Reshaping a minibinder for a nuclear transport factor 2 family protein

The target was a nuclear transport factor 2 family protein from a Gemmatimonadaceae bacterium.

Target sequence: MTTQTKEQELIETEQAFWDAMKSKDGNAAQELTDDGSIIVGAQGVSAIDRKSMARMTAEGKWELKEFSFNEKTRQVRFLTDDIAIVAYSVNERIVVEGKELQFDAHDSSVWIRRDGEWRCALHTESPAGDPFGRDKAPKK

Starting minibinder: SEADRPLDPEERAELISLAADAPAIDREEMEAIAEAYFEENDPSEENRERYRQLIGVISGGANPWRMVDEILGYATKGTLDLVRALVRAQ

The predicted pose of the binder on its target:
């Protein structure tokens, strides 16, 4: 198997999770999630179990309308044949409580292969922009 | 105050697990349970507003990753107690 083929498999695996979110496929999200997966964001760090991931995906009131990866930013790195990192910038359009929002973020995932299946063990999302608010106009 | 105490990792995981169960609760019902909780526990107006915002995050939500992150922005003892009350009312 070439490096390009392994890289494409991992890219498709990352996309499969985004597709599960878009289709609200809790079972697919569960199958792609390692139990105790670590979620890291701007507000904190926590573990999540597979059933909670499934419920949040399937039963949440959010809607992912579209997502677009910036392929120029994409990086894939295999630490072993069974442990890999995917990182990329993404733009997404969502609907929450009837309100449409569009934004950019920088995401990464750590994938581990268990029993022939890739499962996400860690996901990090950094919102685009200055975390100290220095890129925003002062409030009048 | 104890309501403003940041959560430890186990408490954060509990909050996330309980919040994953909460979308089965109708938003209007969550808001009604929260208002009864406010009358019984008399939290500050600042905390009442924070708790209402958390209900909005739980009921409206973003994708699971961002939903977890948004919930963690409210991760204090007071919000954990509120979410415990929401789930227990079911």
């Amino acid at each position: 198997m070439t490096t390009q083929t392994k890289e494409q498999e991992l890219i498709e695996t990352e996309q499969a999770f985004w597709d599960a979110m878009k289709s609200k496929d809790g079972n697919a999200a569960q199958e792609l999630t390692d139990d105790g997966s670590i979620i890291v964001g701007a507000q904190g760090v926590s573990a999540i179990d597979r059933k909670s991931m499934a419920r949040m995906t399937a039963e949440g009131k959010w809607e992912l309308k579209e997502f677009s990866f910036n392929e120029k930013t994409r990086q894939v790195r295999f630490l072993t044949d069974d442990i890999a990192i995917v990182a990329y910038s993404v733009n997404e359009r969502i609907v929450v409580e009837g309100k449409e929002l569009q934004f950019d973020a920088h995401d990464s995932s750590v994938w581990i292969r268990r029993d022939g299946e890739w499962r996400c063990a860690l996901h990090t999302e950094s919102p685009a922009g200055d975390p100290f608010g220095r890129d925003k106009a002062p409030k009048k | 105050s104890e309501a403003d105490r940041p959560l430890d990792p186990e408490e954060r995981a509990e909050l996330i697990s309980l919040a994953a169960d909460a979308p089965a609760i109708d938003r209007e019902e969550m808001e009604a349970i929260a208002e009864a909780y406010f009358e019984e526990n008399d939290p500050s107006e600042e905390n009442r507003e924070r708790y209402r915002q958390l209900i909005g995050v739980i009921s409206g939500g973003a994708n699971p990753w961002r939903m977890v992150d948004e919930i963690l922005g409210y991760a204090t003892k007071g919000t954990l107690d509120l979410v415990r009350a929401l789930v227990r009312a079911q």

All structures and binding effects described here came from computer prediction, not from experiments.

The first round made the swaps R27N, G61V and D69Q in the binder, and predicted affinity fell sharply. Arg27 had formed a salt bridge with the target's Glu97, Gly61 had grazed its Trp62 and Val96, and Asp69 had hydrogen-bonded to the target backbone at Ala42, Gln43 and Gly44. The variant had no reliable pose, so its new contacts were unknown. Removing charges and crowding a glycine site were both plausible causes.

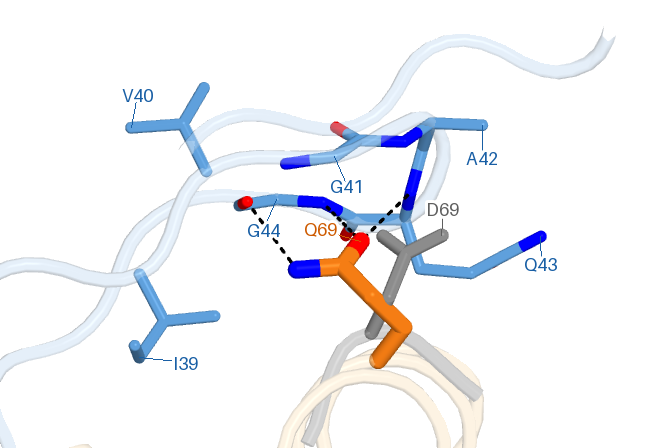
D69Q beside target residues Ile39 to Gly44, with the old side chain gray, the new one orange and the target blue. Here and below, any dashes link polar atoms that lie close in one sampled model; the description keeps to bonds found in a majority of the models.

Round two tried G56Y, W65N and L72H on the starting design and gave a large predicted loss, with no credible placement on the target. The binder's Gly56 had only brushed the target's Glu97, but Trp65 had nestled against the target's Phe17, Trp18, Met21 and His123, and Leu72 had lain along its Gln43 to Ser46. Replacing both hydrophobic side chains with polar ones probably gave up considerable packing.

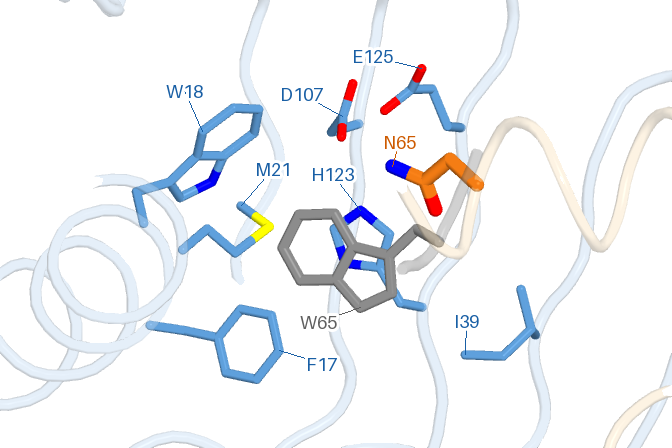
W65N, overlaid on the earlier pose, near the target's Phe17, Trp18, Met21 and His123.

With N63V, R66Q and D69E, round three produced a much poorer predicted binder whose position was uncertain. The binder's Asn63 had rested on the target's Met21 and Trp62, while Arg66 had paired with its Glu92 and Glu125 and leaned on Phe103. Glutamine cannot form those salt bridges, and a longer acid at position 69 may have fitted the target backbone less well, though neither effect was isolated.

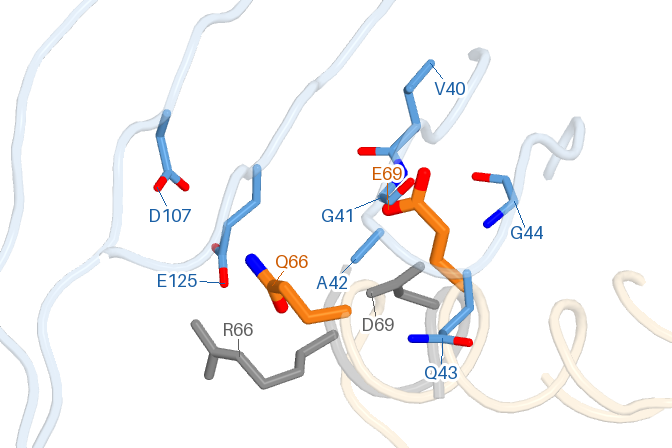
D69E and R66Q, overlaid on the earlier pose, with the target's Val40 to Gly44, Asp107 and Glu125.

Round four combined W65R, R66M and G73S, and the modelled interaction got far weaker. No dependable pose emerged. The swaps put a charge where the binder's tryptophan had met a largely hydrophobic patch, and removed the charge that had faced the target's glutamates, so either could have been a mismatch. The binder's Gly73 had only skimmed the target's Gln43.

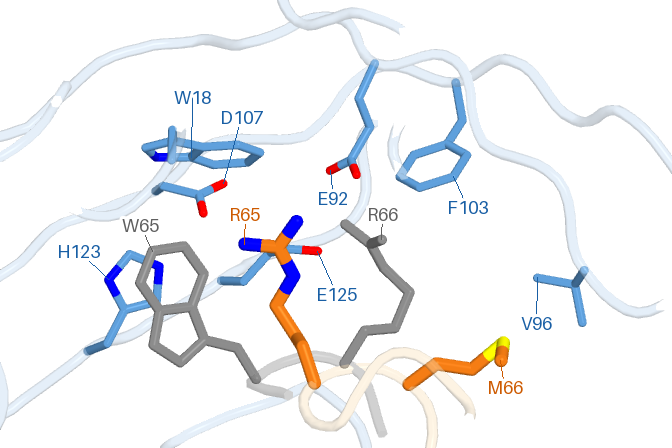
W65R and R66M, overlaid on the earlier pose, among the target's Trp18, Glu92, Phe103, His123 and Glu125.

In round five, I16V, A20S and L72E brought a steep predicted loss and left the binding arrangement unresolved. On the binder's first helix, Ile16 had contacted the target's Ile48, and Ala20 its Ser52 and Met56. Each swap either shrank a nonpolar side chain or made it polar, which may have eroded packing in several places at once. The starting sequence remained the best design so far.

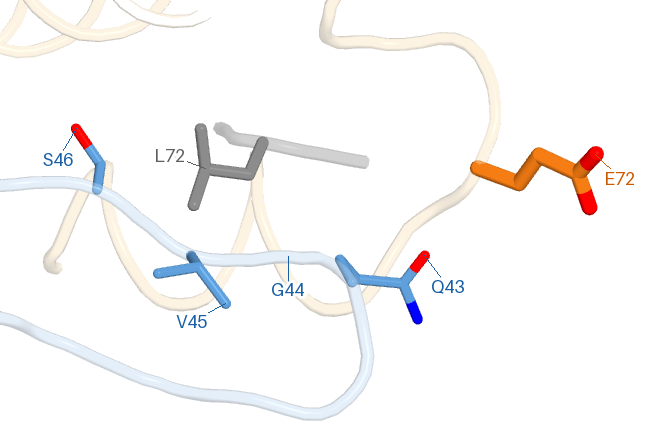
L72E, overlaid on the earlier pose, alongside the target's Gln43 to Ser46.

Round six changed only D21E, and predicted affinity rose. Asp21, on the binder's first helix, had made a salt bridge with the target's Arg55, whereas the longer glutamate made only glancing contact with it. The contacts therefore did not explain the gain, although glutamate generally suits a helix better than aspartate does. Glu21 was carried forward.

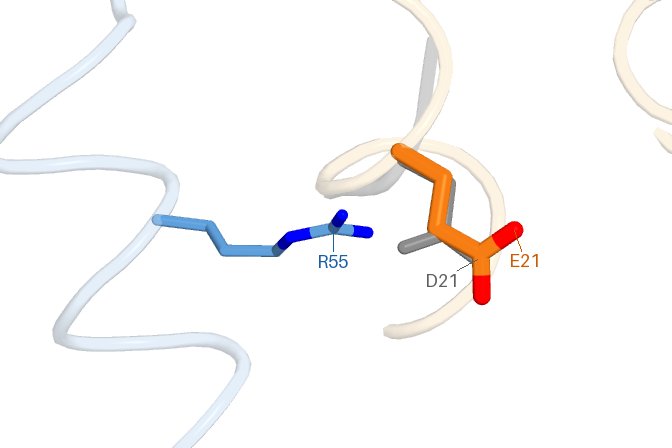
D21E next to the target's Arg55.

D69S, in round seven, left predicted affinity about level. From the binder's fourth helix, serine still hydrogen-bonded to the target backbone at Ala42 and Gln43 and touched Gly41, but it lost the bond to Gly44. This suggested that a short hydrogen-bonding side chain could serve here without a negative charge. The best design so far kept Asp69.

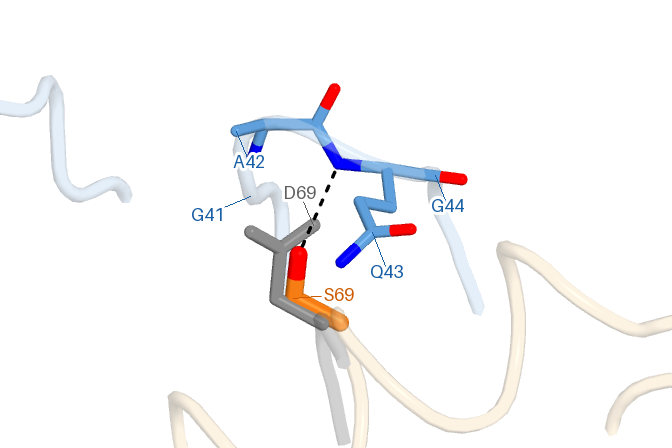
D69S beside the target's Gly41 to Gly44.

Round eight introduced R12E, E21D and L72A, and the result was a far poorer predicted binder with no trustworthy pose. The binder's Arg12 had hydrogen-bonded to the backbone of the target's Val45, on the same stretch that Leu72 covered. Reversing that charge and trimming the leucine may have loosened the hold on this strand, while E21D undid the earlier favorable swap.

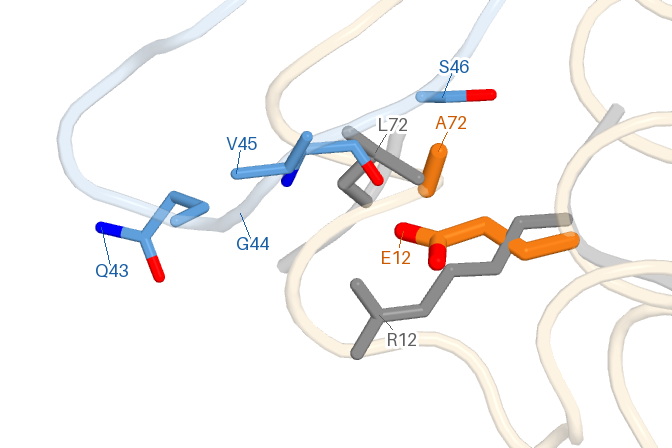
L72A and R12E, overlaid on the earlier pose, near the target's Gln43 to Ser46.

For R12T, A13I and R66N in round nine, predicted affinity dropped heavily, and the complex could not be modelled with confidence. The binder's Ala13 had sat at the edge of the target's Ser46 and Ala47. Threonine and isoleucine branch close to the backbone and may have strained the first helix, while asparagine lacked the reach and charge that Arg66 had offered the target's Glu92 and Glu125.

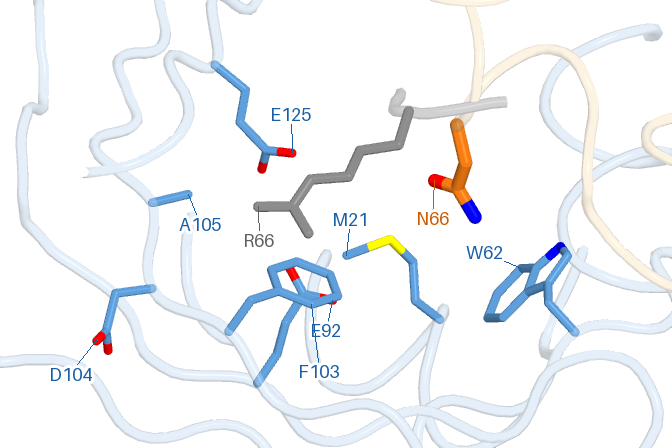
R66N, overlaid on the earlier pose, near the target's Glu92, Phe103 and Glu125.

Round ten tested N63D, V68L and L72F, and the modelled interaction weakened greatly. The binder's Asn63 had touched the target's Met21, and Val68 had fitted against its Ile39 and Met56. Larger side chains at 68 and 72 might have crowded the interface, and the new acid might have been unwelcome, but without a convincing pose the cause stayed open. The D21E design remained the best so far.

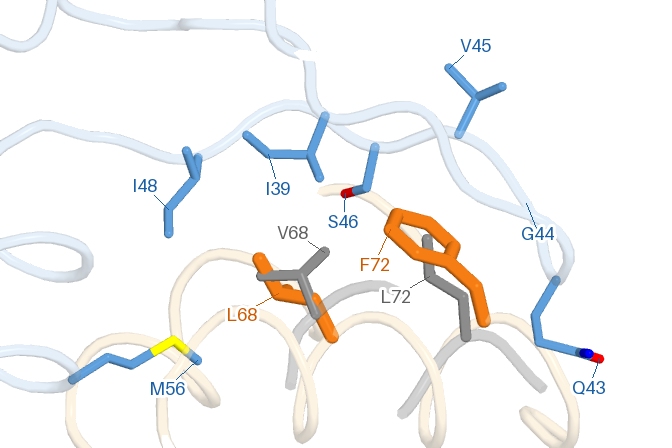
L72F and V68L, overlaid on the earlier pose, with the target's Ile39, Gln43 to Ser46, Ile48 and Met56.

Round eleven brought R12N, P23L and E70Q, with a large predicted gain. The binder's Pro23 had been making a backbone hydrogen bond to the target's Lys61, and leucine instead settled against the target's Met56 and Glu59. Asn12 gave up arginine's bond to the target's Val45, and position 70 had no lasting contact before or after. Elsewhere, the binder's Ala20 gained contact with the target's Arg55, while Pro64 lost contact with its Trp62. The leucine's hydrophobic packing was an appealing explanation, but the swaps were not separated. All three were kept.

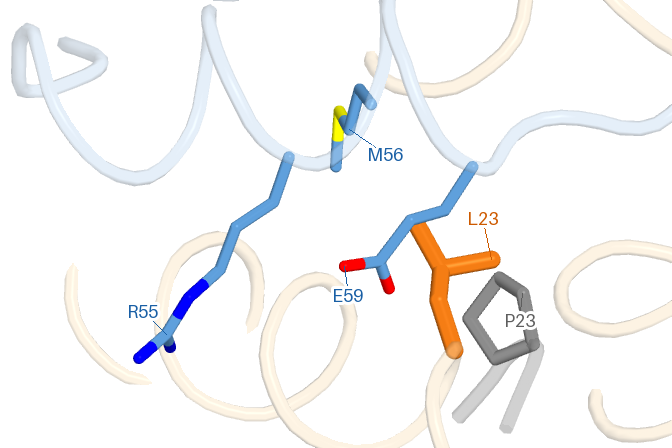
P23L with the target's Arg55, Met56 and Glu59.

In round twelve, D8S, A13M and L82F made a better predicted binder. Where Ala13 had hardly reached the target, the long, flexible methionine lay against the target's Ala47 and Ile48. Binder positions 8 and 82 made no steady contact in either form, and Asn63 slipped away from the target's Met21. The added nonpolar contact may have helped, though indirect effects of the other swaps could not be excluded. This became the best design so far.

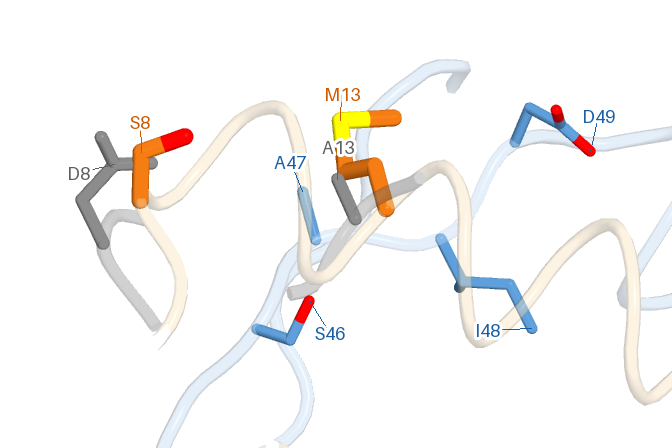
A13M and D8S, shown with the target's Ser46 to Asp49.

The single swap L23N followed in round thirteen, and predicted affinity fell. The binder's Leu23 had by then combined its packing on the target's Met56 and Glu59 with a backbone hydrogen bond to Lys61. Asparagine kept the bond but lost the packing, which supported the idea that the hydrophobic side chain itself was useful. Leucine stayed.

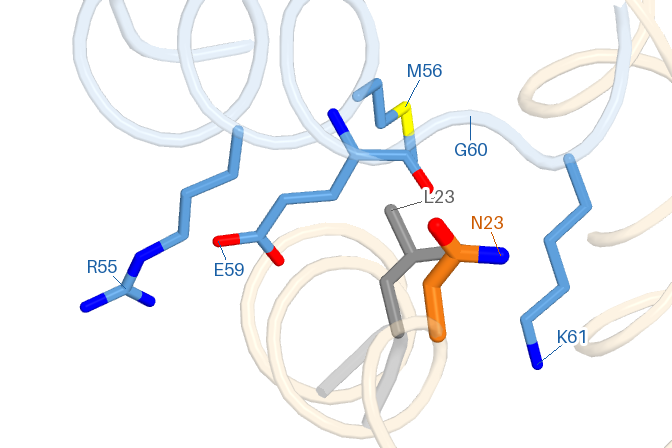
L23N near the target's Arg55, Met56 and Glu59 to Lys61.

Round fourteen applied G60A, A62L and I71L, and the modelled interaction was essentially unchanged. The binder's Leu62 packed against the target's Val96 in place of alanine's backbone bond to Trp62, while positions 60 and 71 remained marginal contacts. The binder's Ile25 and Gly61 gained backbone bonds to the target's Lys61, and Arg27 regained its salt bridge, but Leu23, Asn63 and Pro64 each lost a contact. These shifts may have cancelled out, and the swaps were not adopted.

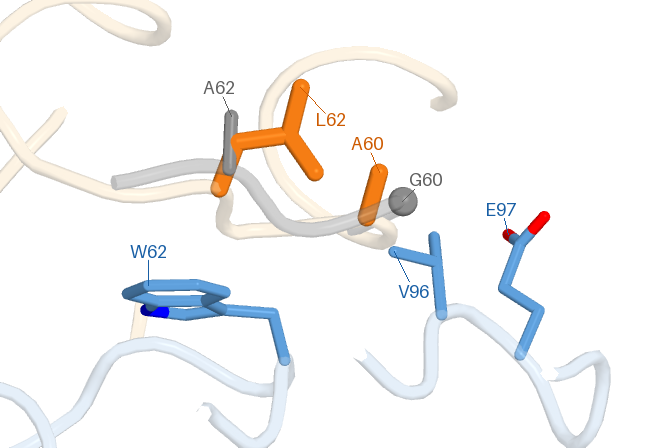
G60A and A62L beside the target's Trp62, Val96 and Glu97.

Round fifteen made I71E alone and gave a large predicted loss. Ile71, on the binder's fourth helix, had only just reached the target's Met56. Glutamate made no stable target contact, and the binder's Ala62 lost its backbone bond to the target's Trp62. Such modest changes hardly accounted for the outcome. Perhaps the isoleucine supported the binder's own fold, where a charge would be costly.

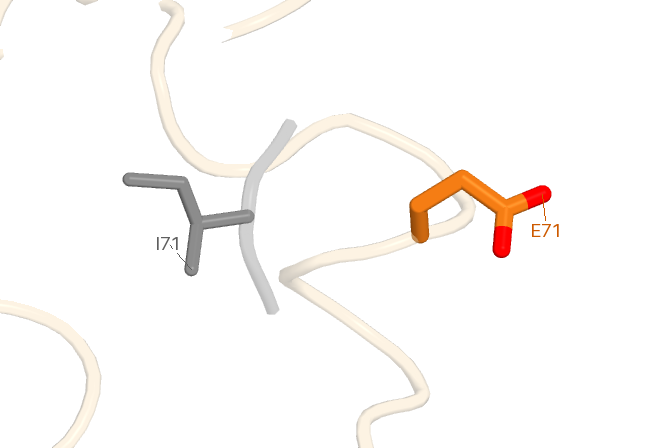
I71E, with the old binder overlaid on the new pose and no target residue close enough to draw.

With W65T in round sixteen, the modelled interaction got weaker. The binder's tryptophan had spanned the target's Phe17, Trp18, Met21, Ile39 and His123, whereas threonine reached only His123. The binder's Met13, Leu23 and Asn63 picked up packing elsewhere, although Asn63 lost its hydrogen bond to the target's Glu125. The small side chain apparently left the hydrophobic pocket underfilled, and Trp65 was retained.

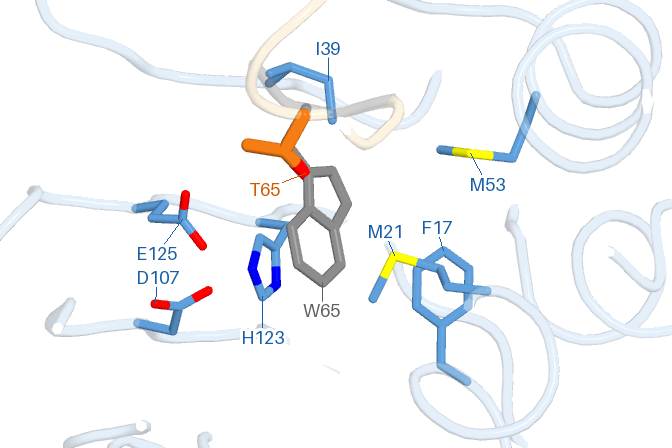
W65T among the target's Phe17, Met21, Ile39 and His123.

Round seventeen joined G60D, I71Q and L72R, and predicted affinity declined. The binder's Asp60 came close to the target's Glu97, placing like charges together, and Gln71 only grazed the target's Met56. Arg72 hydrogen-bonded to the target backbone at Val45 but lost leucine's packing on Val45 and Ser46. The binder's Asn63 again lost its bond to Glu125, and new contacts from Asn12, Met13 and Pro64 did not compensate. Repulsion and reduced hydrophobic packing could both have contributed.

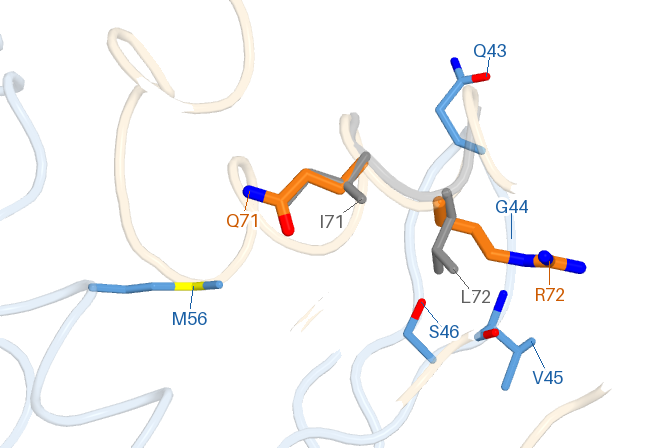
L72R and I71Q with the target's Gln43 to Ser46 and Met56.

M13P, I71T and L72F, in round eighteen, yielded a much poorer predicted binder. Pro13 lost methionine's contacts with the target's Ala47 and Ile48, Thr71 had no steady target contact, and Phe72 no longer packed on the target's Val45. The binder's Leu23 also lost its bond to the target's Lys61, while Pro64 regained contact with Trp62. Proline may have distorted the first helix, and position 71 had again turned polar, but no single swap could be blamed.

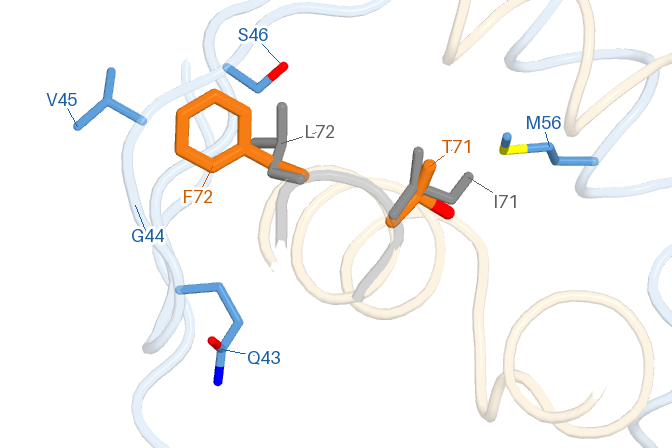
L72F and I71T with the target's Gln43 to Ser46 and Met56.

The best design overall came from round twelve. It carried D8S, R12N, A13M, D21E, P23L, E70Q and L82F, had a confidently modelled interface, and was a far better predicted binder than the start.

Final sequence: SEADRPLSPEENMELISLAAEALAIDREEMEAIAEAYFEENDPSEENRERYRQLIGVISGGANPWRMVDQILGYATKGTLDFVRALVRAQ

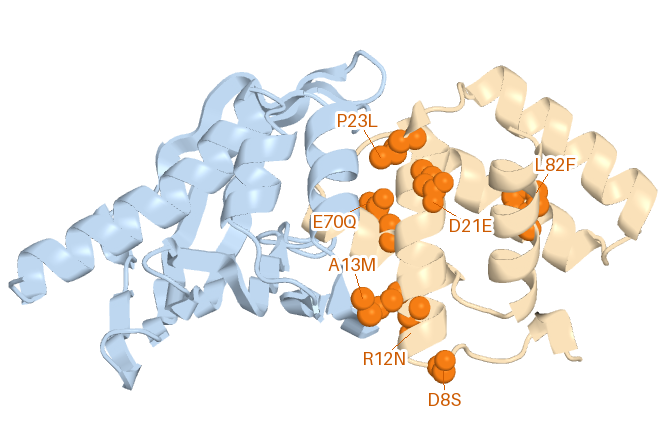
The whole final complex, with the target pale blue, the binder pale orange and side chains that differ from the start as orange spheres.

The predictions favored an interface built on the binder's first and fourth helices. Single swaps supported a large aromatic residue at 65 for the pocket around the target's Phe17, Trp18 and Met21, leucine at 23 against its Met56 and Glu59, and glutamate over aspartate at 21 near its Arg55. Position 69 accepted either aspartate or serine, both short side chains able to bond to the target's Ala42 and Gln43 backbone. Position 71 appeared to need an aliphatic residue despite its slight target contact.

With less direct evidence, the predictions also favored the binder's Arg66 facing the target's Glu92 and Glu125, Leu72 along its Gln43 to Ser46, and Met13 and Ile16 against its Ile48. The binder's Ala20, Pro64, Met67 and Val68 completed the nonpolar packing around the target's Met56. Changes to avoid, on these predictions, were small or polar replacements at 23 and 65 and an acid at 71, and more tentatively the loss of the charge at 66, an acid at 60 or a proline at 13.